Designing a minibinder for a bacterial HTH domain-containing protein

Target sequence: MSEKTLKMNLLIKRPNCMTEDKIDIKIAEALKDKNITNIMHRAAKKFRNQLDKDTIYTCQLNALWKAFLNFKPEKNTKFTTYLFNGVFIECLKEIKFRNKSNKCKHKLHDNIAQNNERYLMIDILDEITNDYDKQLLLDKISNMTIQEMADKRNVSRETVRKKLKKLTKNFQPKFL

Starting binder: DEFEEALARFARRARRFFRRRLRRRLQELQEELAASGLDGDDADDVLLERFIAILQDLFALLEREQRRFVREFEARQAQQ

Predicted structure:
């Protein structure tokens, strides 16, 4: 067993300060927080046509429970980001469980692939540029006009055009 | 679980493919602009238009390959 694997096992078994009773209290408080519930709803949005409301709610609760158990604040990841990904994963697992329904099997795989296509594009762009420039590229790749991009950002059309030109000039093959 | 693992492997291959193709397409574009004789402002306009078109082409190709991956995965499952 490698030293890294051993350290990971020790971290997994490290005493958590939070008991199940304290987690239940945290869950009840989180369900009253619009910021948390909005995140959970957005993460489940893509599954509304495949899973019923009660199943989605259960997936959201499971993800929230796991987030309180496993989220490490010392990481540079926000709790809401961790929760978003957790809800998404729980919904995918539930869809796999339901794949015994022949009627939905092809549709299920297509929907999962479409969702991961957006994440793939976002992940690739994250490797290339910062958040602001990423959003500019995403809008332009999606055929948003420069005027629409300017309106969205409350700036002039020329400001957007100049920023796009500067961004493109900063993309050099040597940076890939 | 099996589908998710296969999709993750596809995604890793797709990222490497995208980076390699983007690098090649950008190198070709820069060579074309250098040979064109266009000056700074006109070259910048062409660079922007072509860069966005390259990204659109590559992401469209990845979308098609992902749909092909799904179809092939489902075909293998049906044989089992």
């Amino acid at each position: 067993m490698s030293e890294k694997t051993l350290k990971m096992n020790l971290l997994i078994k490290r005493p958590n300060c939070m008991t199940e009773d304290k987690i239940d209290i945290k869950i009840a408080e989180a369900l009253k927080d619009k910021n948390i519930t909005n995140i959970m709803h957005r993460a489940a949005k893509k599954f509304r046509n495949q899973l019923d409301k009660d199943t989605i709610y259960t997936c959201q609760l499971n993800a929230l429970w796991k987030a309180f158990l496993n989220f490490k604040p010392e990481k540079n990841t926000k709790f809401t980001t961790y929760l978003f990904n957790g809800v998404f994963i729980e919904c995918l697992k539930e869809i796999k469980f339901r794949n015994k329904s022949n009627k939905c099997k092809h549709k299920l795989h297509d929907n999962i692939a479409q969702n991961n296509e957006r994440y793939l594009m976002i992940d690739i762009l994250d490797e290339i540029t910062n958040d602001y420039d990423k959003q500019l590229l995403l809008d332009k790749i999606s055929n948003m006009t420069i005027q629409e991009m300017a309106d969205k950002r409350n700036v002039s059309r020329e400001t957007v055009r100049k920023k796009l030109k500067k961004l493109t000039k900063n993309f050099q093959p040597k940076f890939l | 679980d099996e589908f998710e693992e296969a999709l993750a492997r596809f995604a890793r291959r797709a990222r490497r493919f995208f980076r390699r193709r983007l690098r090649r397409r950008l190198q070709e574009l820069q060579e074309e602009l250098a040979a064109s004789g266009l000056d700074g402002d006109d070259a910048d306009d062409v660079l922007l238009e072509r860069f966005i078109a390259i990204l659109q082409d590559l992401f469209a190709l990845l979308e098609r390959e992902q749909r092909r991956f799904v179809r092939e995965f489902e075909a293998r499952q049906a044989q089992q």

All structures and outcomes here are a model's predictions, and no binding was measured.

Problem: The binder's Leu26 grazes the target's Pro173, Asp44 pairs with the target's Lys169, and Phe59 rests on the target's Met121, Ile124, Leu125 and Ile141. What do L26F, D44N and F59Y do?

Solution: The candidate ranks about level, so the start remains the running best. The binder shifts, Phe26 reaches the target's Phe171, Asn44 loses the salt bridge, and Tyr59 lies against the target's Glu117 and Met121. Gains may offset losses.

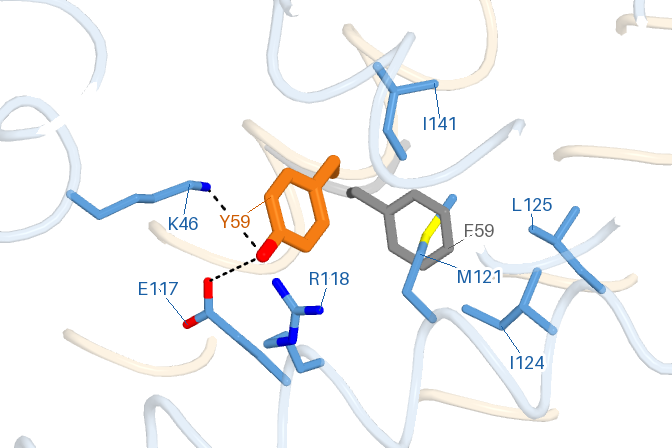
F59Y near the target's Glu117, Met121 and Ile141, with the old side chain gray, the new one orange and target residues blue. Only one of the repeated predictions is pictured each time, with dashes for its possible hydrogen bonds; the text goes by what most predictions agree on, which may be fewer bonds.

Problem: On the target, Arg161 and Lys165 pair with the binder's Asp45, Thr168 and Lys169 touch its Leu47, and the Ala113 backbone hydrogen-bonds to its Gln66. How do D45E, L47H and Q66S fare?

Solution: The ranking hardly moves, and the start stays. In a shifted pose, Glu45 keeps the salt bridges, while His47 and Ser66 hydrogen-bond to the target's Gln172 and Glu117, respectively, probably an even trade.

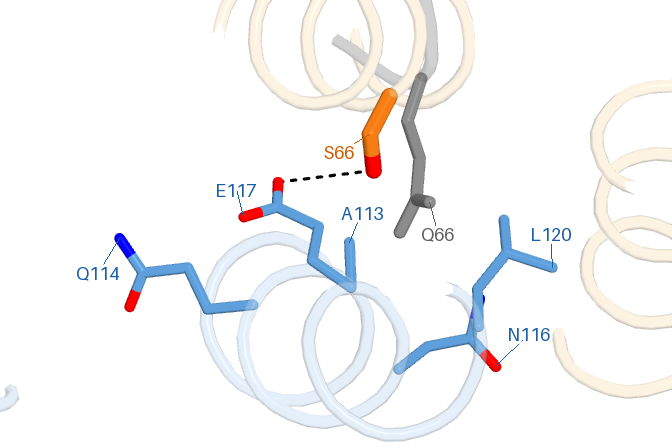
Q66S near the target's Ala113 and Glu117.

Problem: The binder's Glu4 has no steady partner, and Asp44 pairs with the target's Lys169. What follows from E4Q and D44E?

Solution: The result is roughly a tie, and neither swap is kept. The binder moves, but Gln4 stays free and Glu44 preserves the charge pair, so the local chemistry changes little.

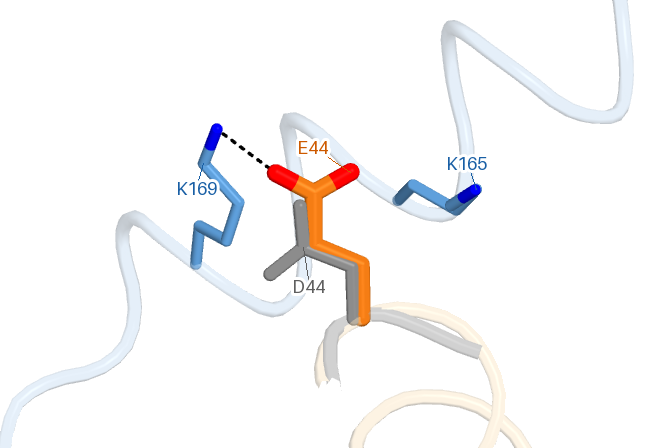
D44E by the target's Lys165 and Lys169, with the old binder laid onto the new pose.

Problem: The binder's Gln27 touches the target's Pro173, and Asp44 lies against the target's Lys165 and Lys169. Do Q27S and D44L change the ranking?

Solution: This candidate ranks worse. Ser27 scarcely reaches the proline, and Leu44 touches the lysines without a salt bridge. Since uncharged Asn44 was tolerated, lost polarity seems a likelier cause than lost charge, though Ser27 may contribute.

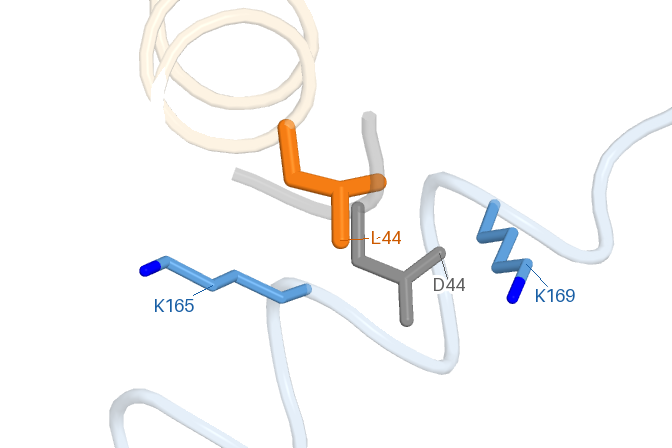
D44L beside the target's Lys165 and Lys169.

Problem: The binder's Arg21 has no steady partner, and Glu74 touches the target's His109. What about R21A and E74Y?

Solution: The pair is superior by the score and becomes the running best. Neither new residue makes steady contact, so their own contacts cannot explain it. The binder resettles, with its Arg12, Arg16 and Phe17 meeting the target's Glu20, Asp24 and Thr58, respectively.

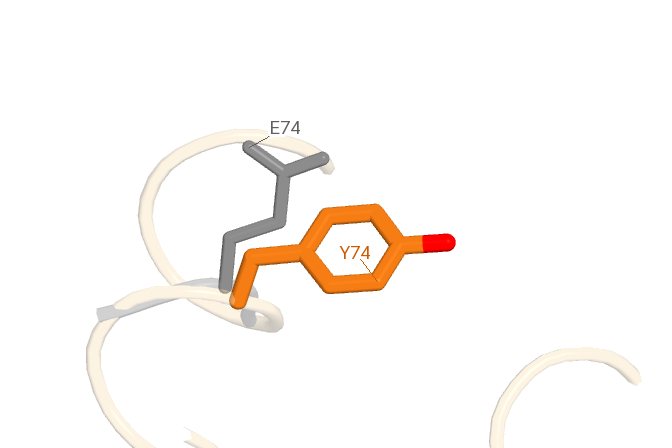
E74Y, with the old binder laid onto the new pose and no target residue near enough to draw.

Problem: The binder's Arg12, Leu47 and Ile52 meet the target's Glu20, Thr168 and Lys140, respectively. How do R12H, L47S and I52D compare?

Solution: They rank far worse, and the model cannot place the binder reliably. Losing the Arg12 salt bridge or putting a charge near the target's hydrophobic Leu137 and Ile141 could be responsible.

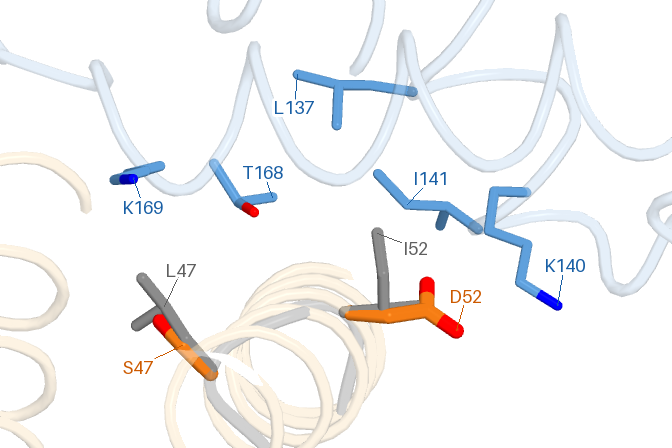
I52D and L47S laid onto the earlier pose, near the target's Lys140, Ile141 and Thr168.

Problem: The binder's Phe59 covers the target's hydrophobic patch around Met121, and Glu72 pairs with the target's Lys66 and Lys93. What comes of F59L and E72H?

Solution: These swaps are expected to hurt. The binder shifts, Leu59 keeps only Met121, and His72 forms no salt bridges. Leucine may be too small for the patch, but the lost charge could also matter.

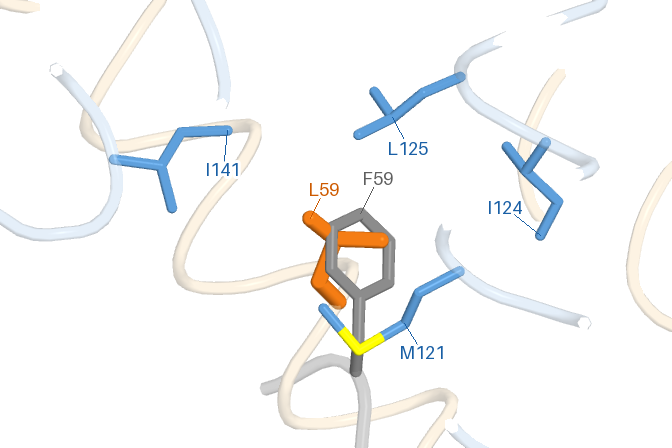
F59L by the target's Met121, Ile124, Leu125 and Ile141.

Problem: The binder's Arg20 and Arg67 pair with the target's Asp24 and Glu117, respectively, and Phe59 occupies the Met121 patch. Where do R20I, F59P and R67K rank?

Solution: The candidate is inferior by the score. The pose changes and both salt bridges go, leaving Ile20 on the target's Phe175 and Lys67 on its Phe97. Pro59 covers less of the patch and probably strains the second helix.

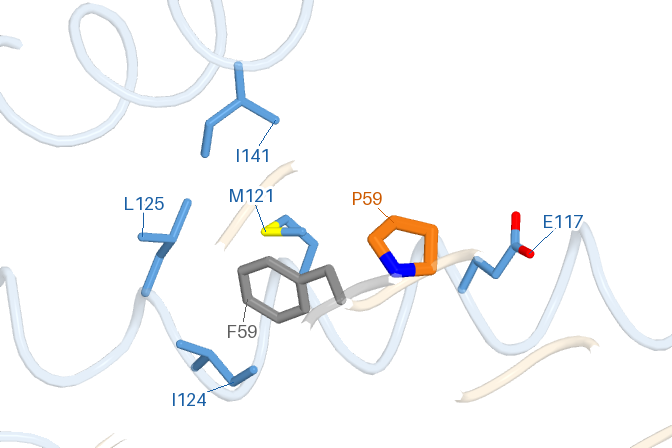
F59P near the target's Glu117, Met121 and Ile141.

Problem: The binder's Leu47 and Phe51 both touch the target's Thr168, and Phe51 also meets its Phe171. What is the effect of L47E and F51M?

Solution: The candidate ranks better and takes over as the running best. Glu47 pairs with the target's Lys169 and hydrogen-bonds to its Gln172, while Met51 keeps the old packing and adds Gln172. An acid plausibly suits this lysine-bearing helix, though neither swap is tested alone.

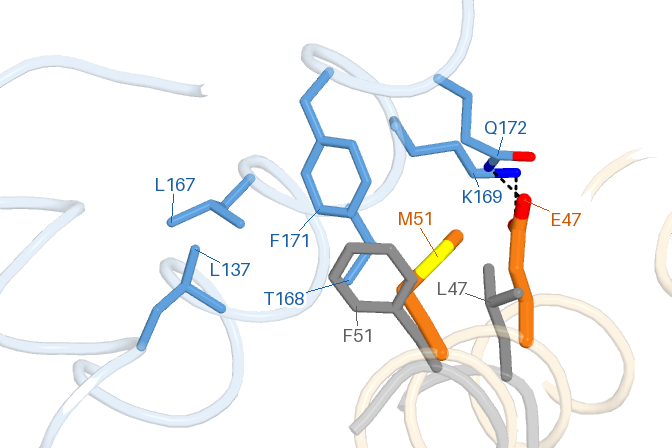
F51M and L47E against the target's Thr168, Lys169, Phe171 and Gln172.

Problem: The binder's Phe17 rests on the target's Leu61, Asn62 and Trp65, Phe18 touches the target's Ile124, and Ala75 has no steady partner. How do F17L, F18H and A75E fare?

Solution: Together they are expected to help, and all enter the running best. Leu17 keeps the same partners, His18 only brushes the target, and Glu75 pairs with the target's Lys100. That salt bridge may account for the gain.

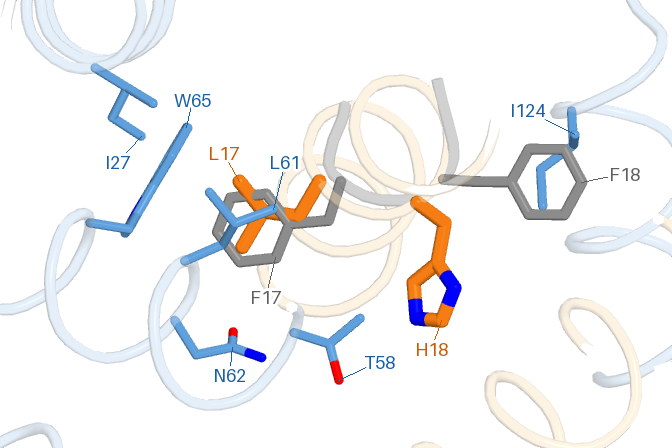
F17L and F18H near the target's Leu61, Asn62, Trp65 and Ile124.

Problem: The binder's Arg12 pairs with the target's Glu20, Leu55 touches the target's Ile141, and Arg64 lies along the target's Phe97 and Arg98. What do R12K, L55N and R64V do?

Solution: By the score they are far inferior, and no dependable pose emerges. Polar asparagine probably suits Ile141 poorly, and valine lacks arginine's reach. Lysine keeps the charge at 12, but perhaps not the geometry.

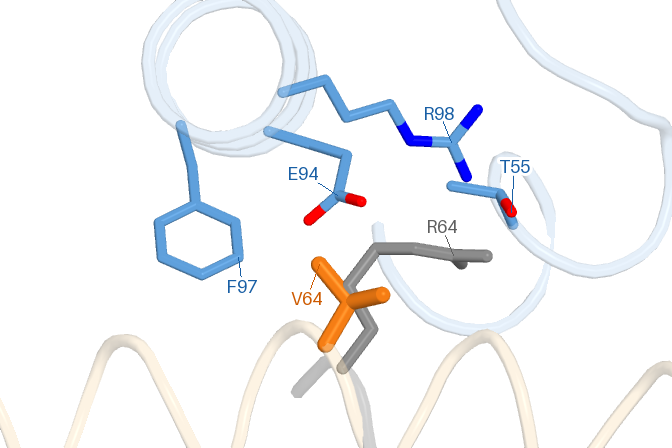
R64V laid onto the earlier pose, near the target's Phe97 and Arg98.

Problem: On the target, Leu61 and Trp65 touch the binder's Leu17, Phe97 and Arg98 meet its Arg64, and the Ala113 backbone hydrogen-bonds to its Gln66. What happens with L17D, R64E and Q66E?

Solution: The candidate ranks far worse. The binder moves, Asp17 and Glu64 lose steady contact, and Glu66 merely grazes the target's Arg118 and Tyr119. Aspartate likely fits the hydrophobic site badly, and glutamate cannot donate glutamine's hydrogen bond.

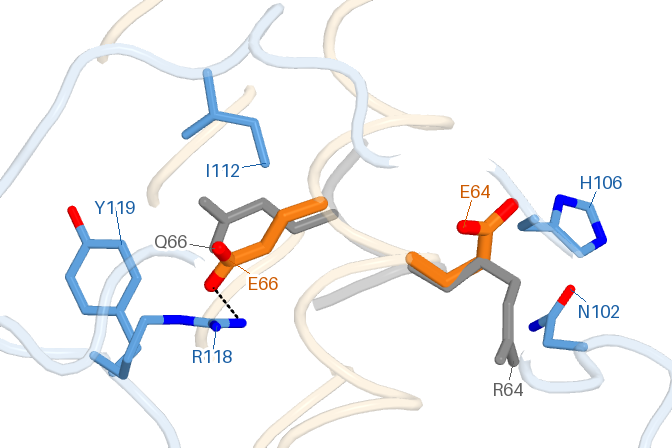
Q66E and R64E near the target's Arg118 and Tyr119, with the old binder laid onto the new pose.

Problem: The binder's Arg19 pairs with the target's Glu127, Arg24 hydrogen-bonds to the target's Lys53 backbone, and Gln56 bonds to the target's Asn143 and Ile141 backbone. How do R19L, R24M and Q56F compare?

Solution: The swaps are expected to hurt. Leu19 and Phe56 make only glancing contact, and Met24 retains just the target's Tyr57. Nonpolar side chains cannot replace those polar bonds, which probably explains the drop.

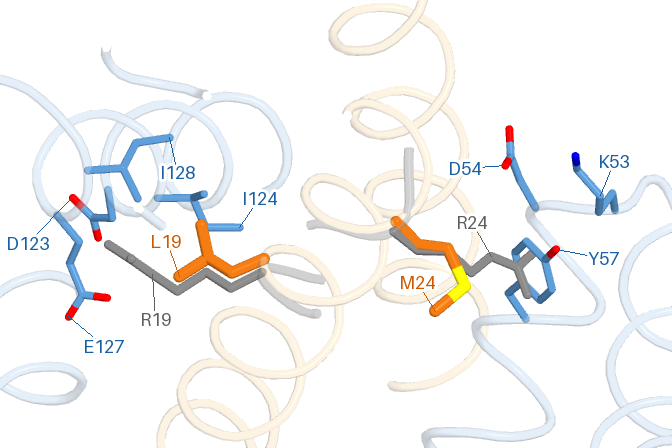
R19L and R24M near the target's Lys53, Tyr57 and Glu127.

Problem: The binder's Phe59 sits on the Met121 patch, Glu63 faces the target's like-charged Glu117, and Arg68 pairs with the target's Glu90 and Glu94. What results from F59M, E63R and R68W?

Solution: This set ranks far worse. Met59 skims the surface, Arg63 touches the target's Leu120 without pairing with Glu117, and Trp68 keeps packing but loses the salt bridges. Position 59 again seems to want an aromatic ring, though the blame may be shared.

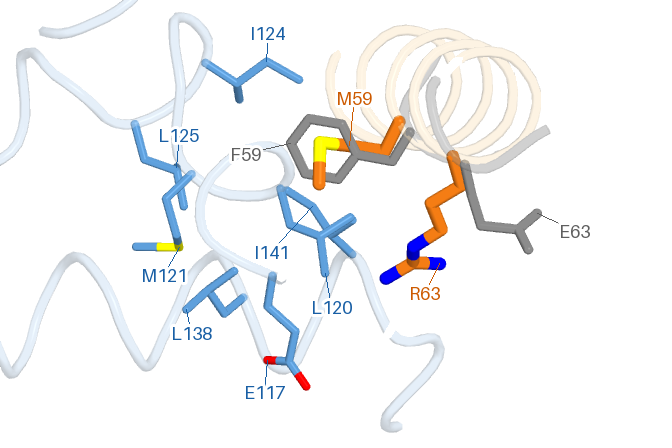
F59M and E63R near the target's Glu117, Leu120, Met121 and Ile141.

Problem: The binder's Arg19 meets the target's Glu127 and Phe175, and Leu62 touches the target's Leu120. Where do R19W and L62P land?

Solution: The pair is far inferior by the score, with the binder's placement uncertain. Tryptophan cannot form the salt bridge, and proline probably disrupts the second helix.

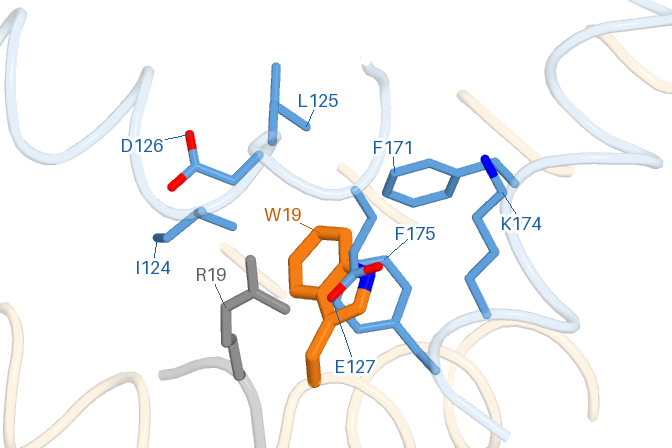
R19W laid onto the earlier pose, near the target's Glu127 and Phe175.

The overall best carries F17L, F18H, R21A, L47E, F51M, E74Y and A75E. It ranks far better than the start, with a confidently predicted interface.

Final binder: DEFEEALARFARRARRLHRRALRRRLQELQEELAASGLDGDDADDVELERMIAILQDLFALLEREQRRFVREFYERQAQQ

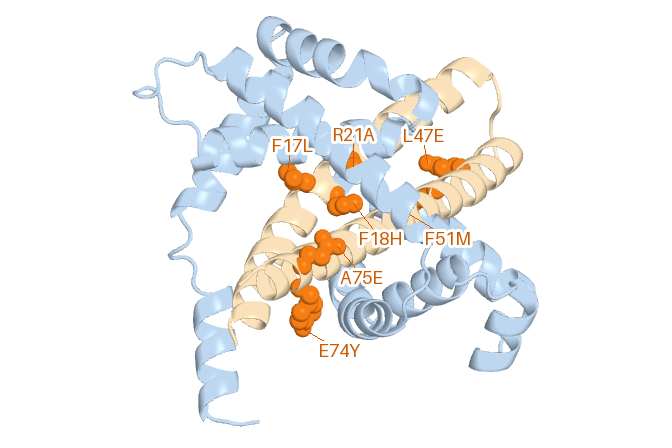
The final complex, with the target pale blue, the binder pale orange and changed side chains as orange spheres.

The predictions favor a hydrophobic center, though the swaps came in groups and each preference is an inference. The binder's position 59 suits an aromatic ring near the target's Met121. Nonpolar residues at 52 and 55 meet the target's Ile141, while those at 17, 51 and 62 meet its Trp65, Phe171 and Leu120, respectively.

Around that center, the model favors binder arginines at 12, 19, 20 and 68 facing the target's Glu20, Glu127, Asp24 and Glu90/Glu94, and at 64 along its Phe97. Acids at 44, 45 and 47 complement the target's Arg161, Lys165 and Lys169, as Glu75 does its Lys100. Hydrogen-bond donors suit binder positions 24, 56 and 66. The predictions disfavor helical prolines, charged or polar groups at the hydrophobic sites, and nonpolar replacements for salt-bridging residues.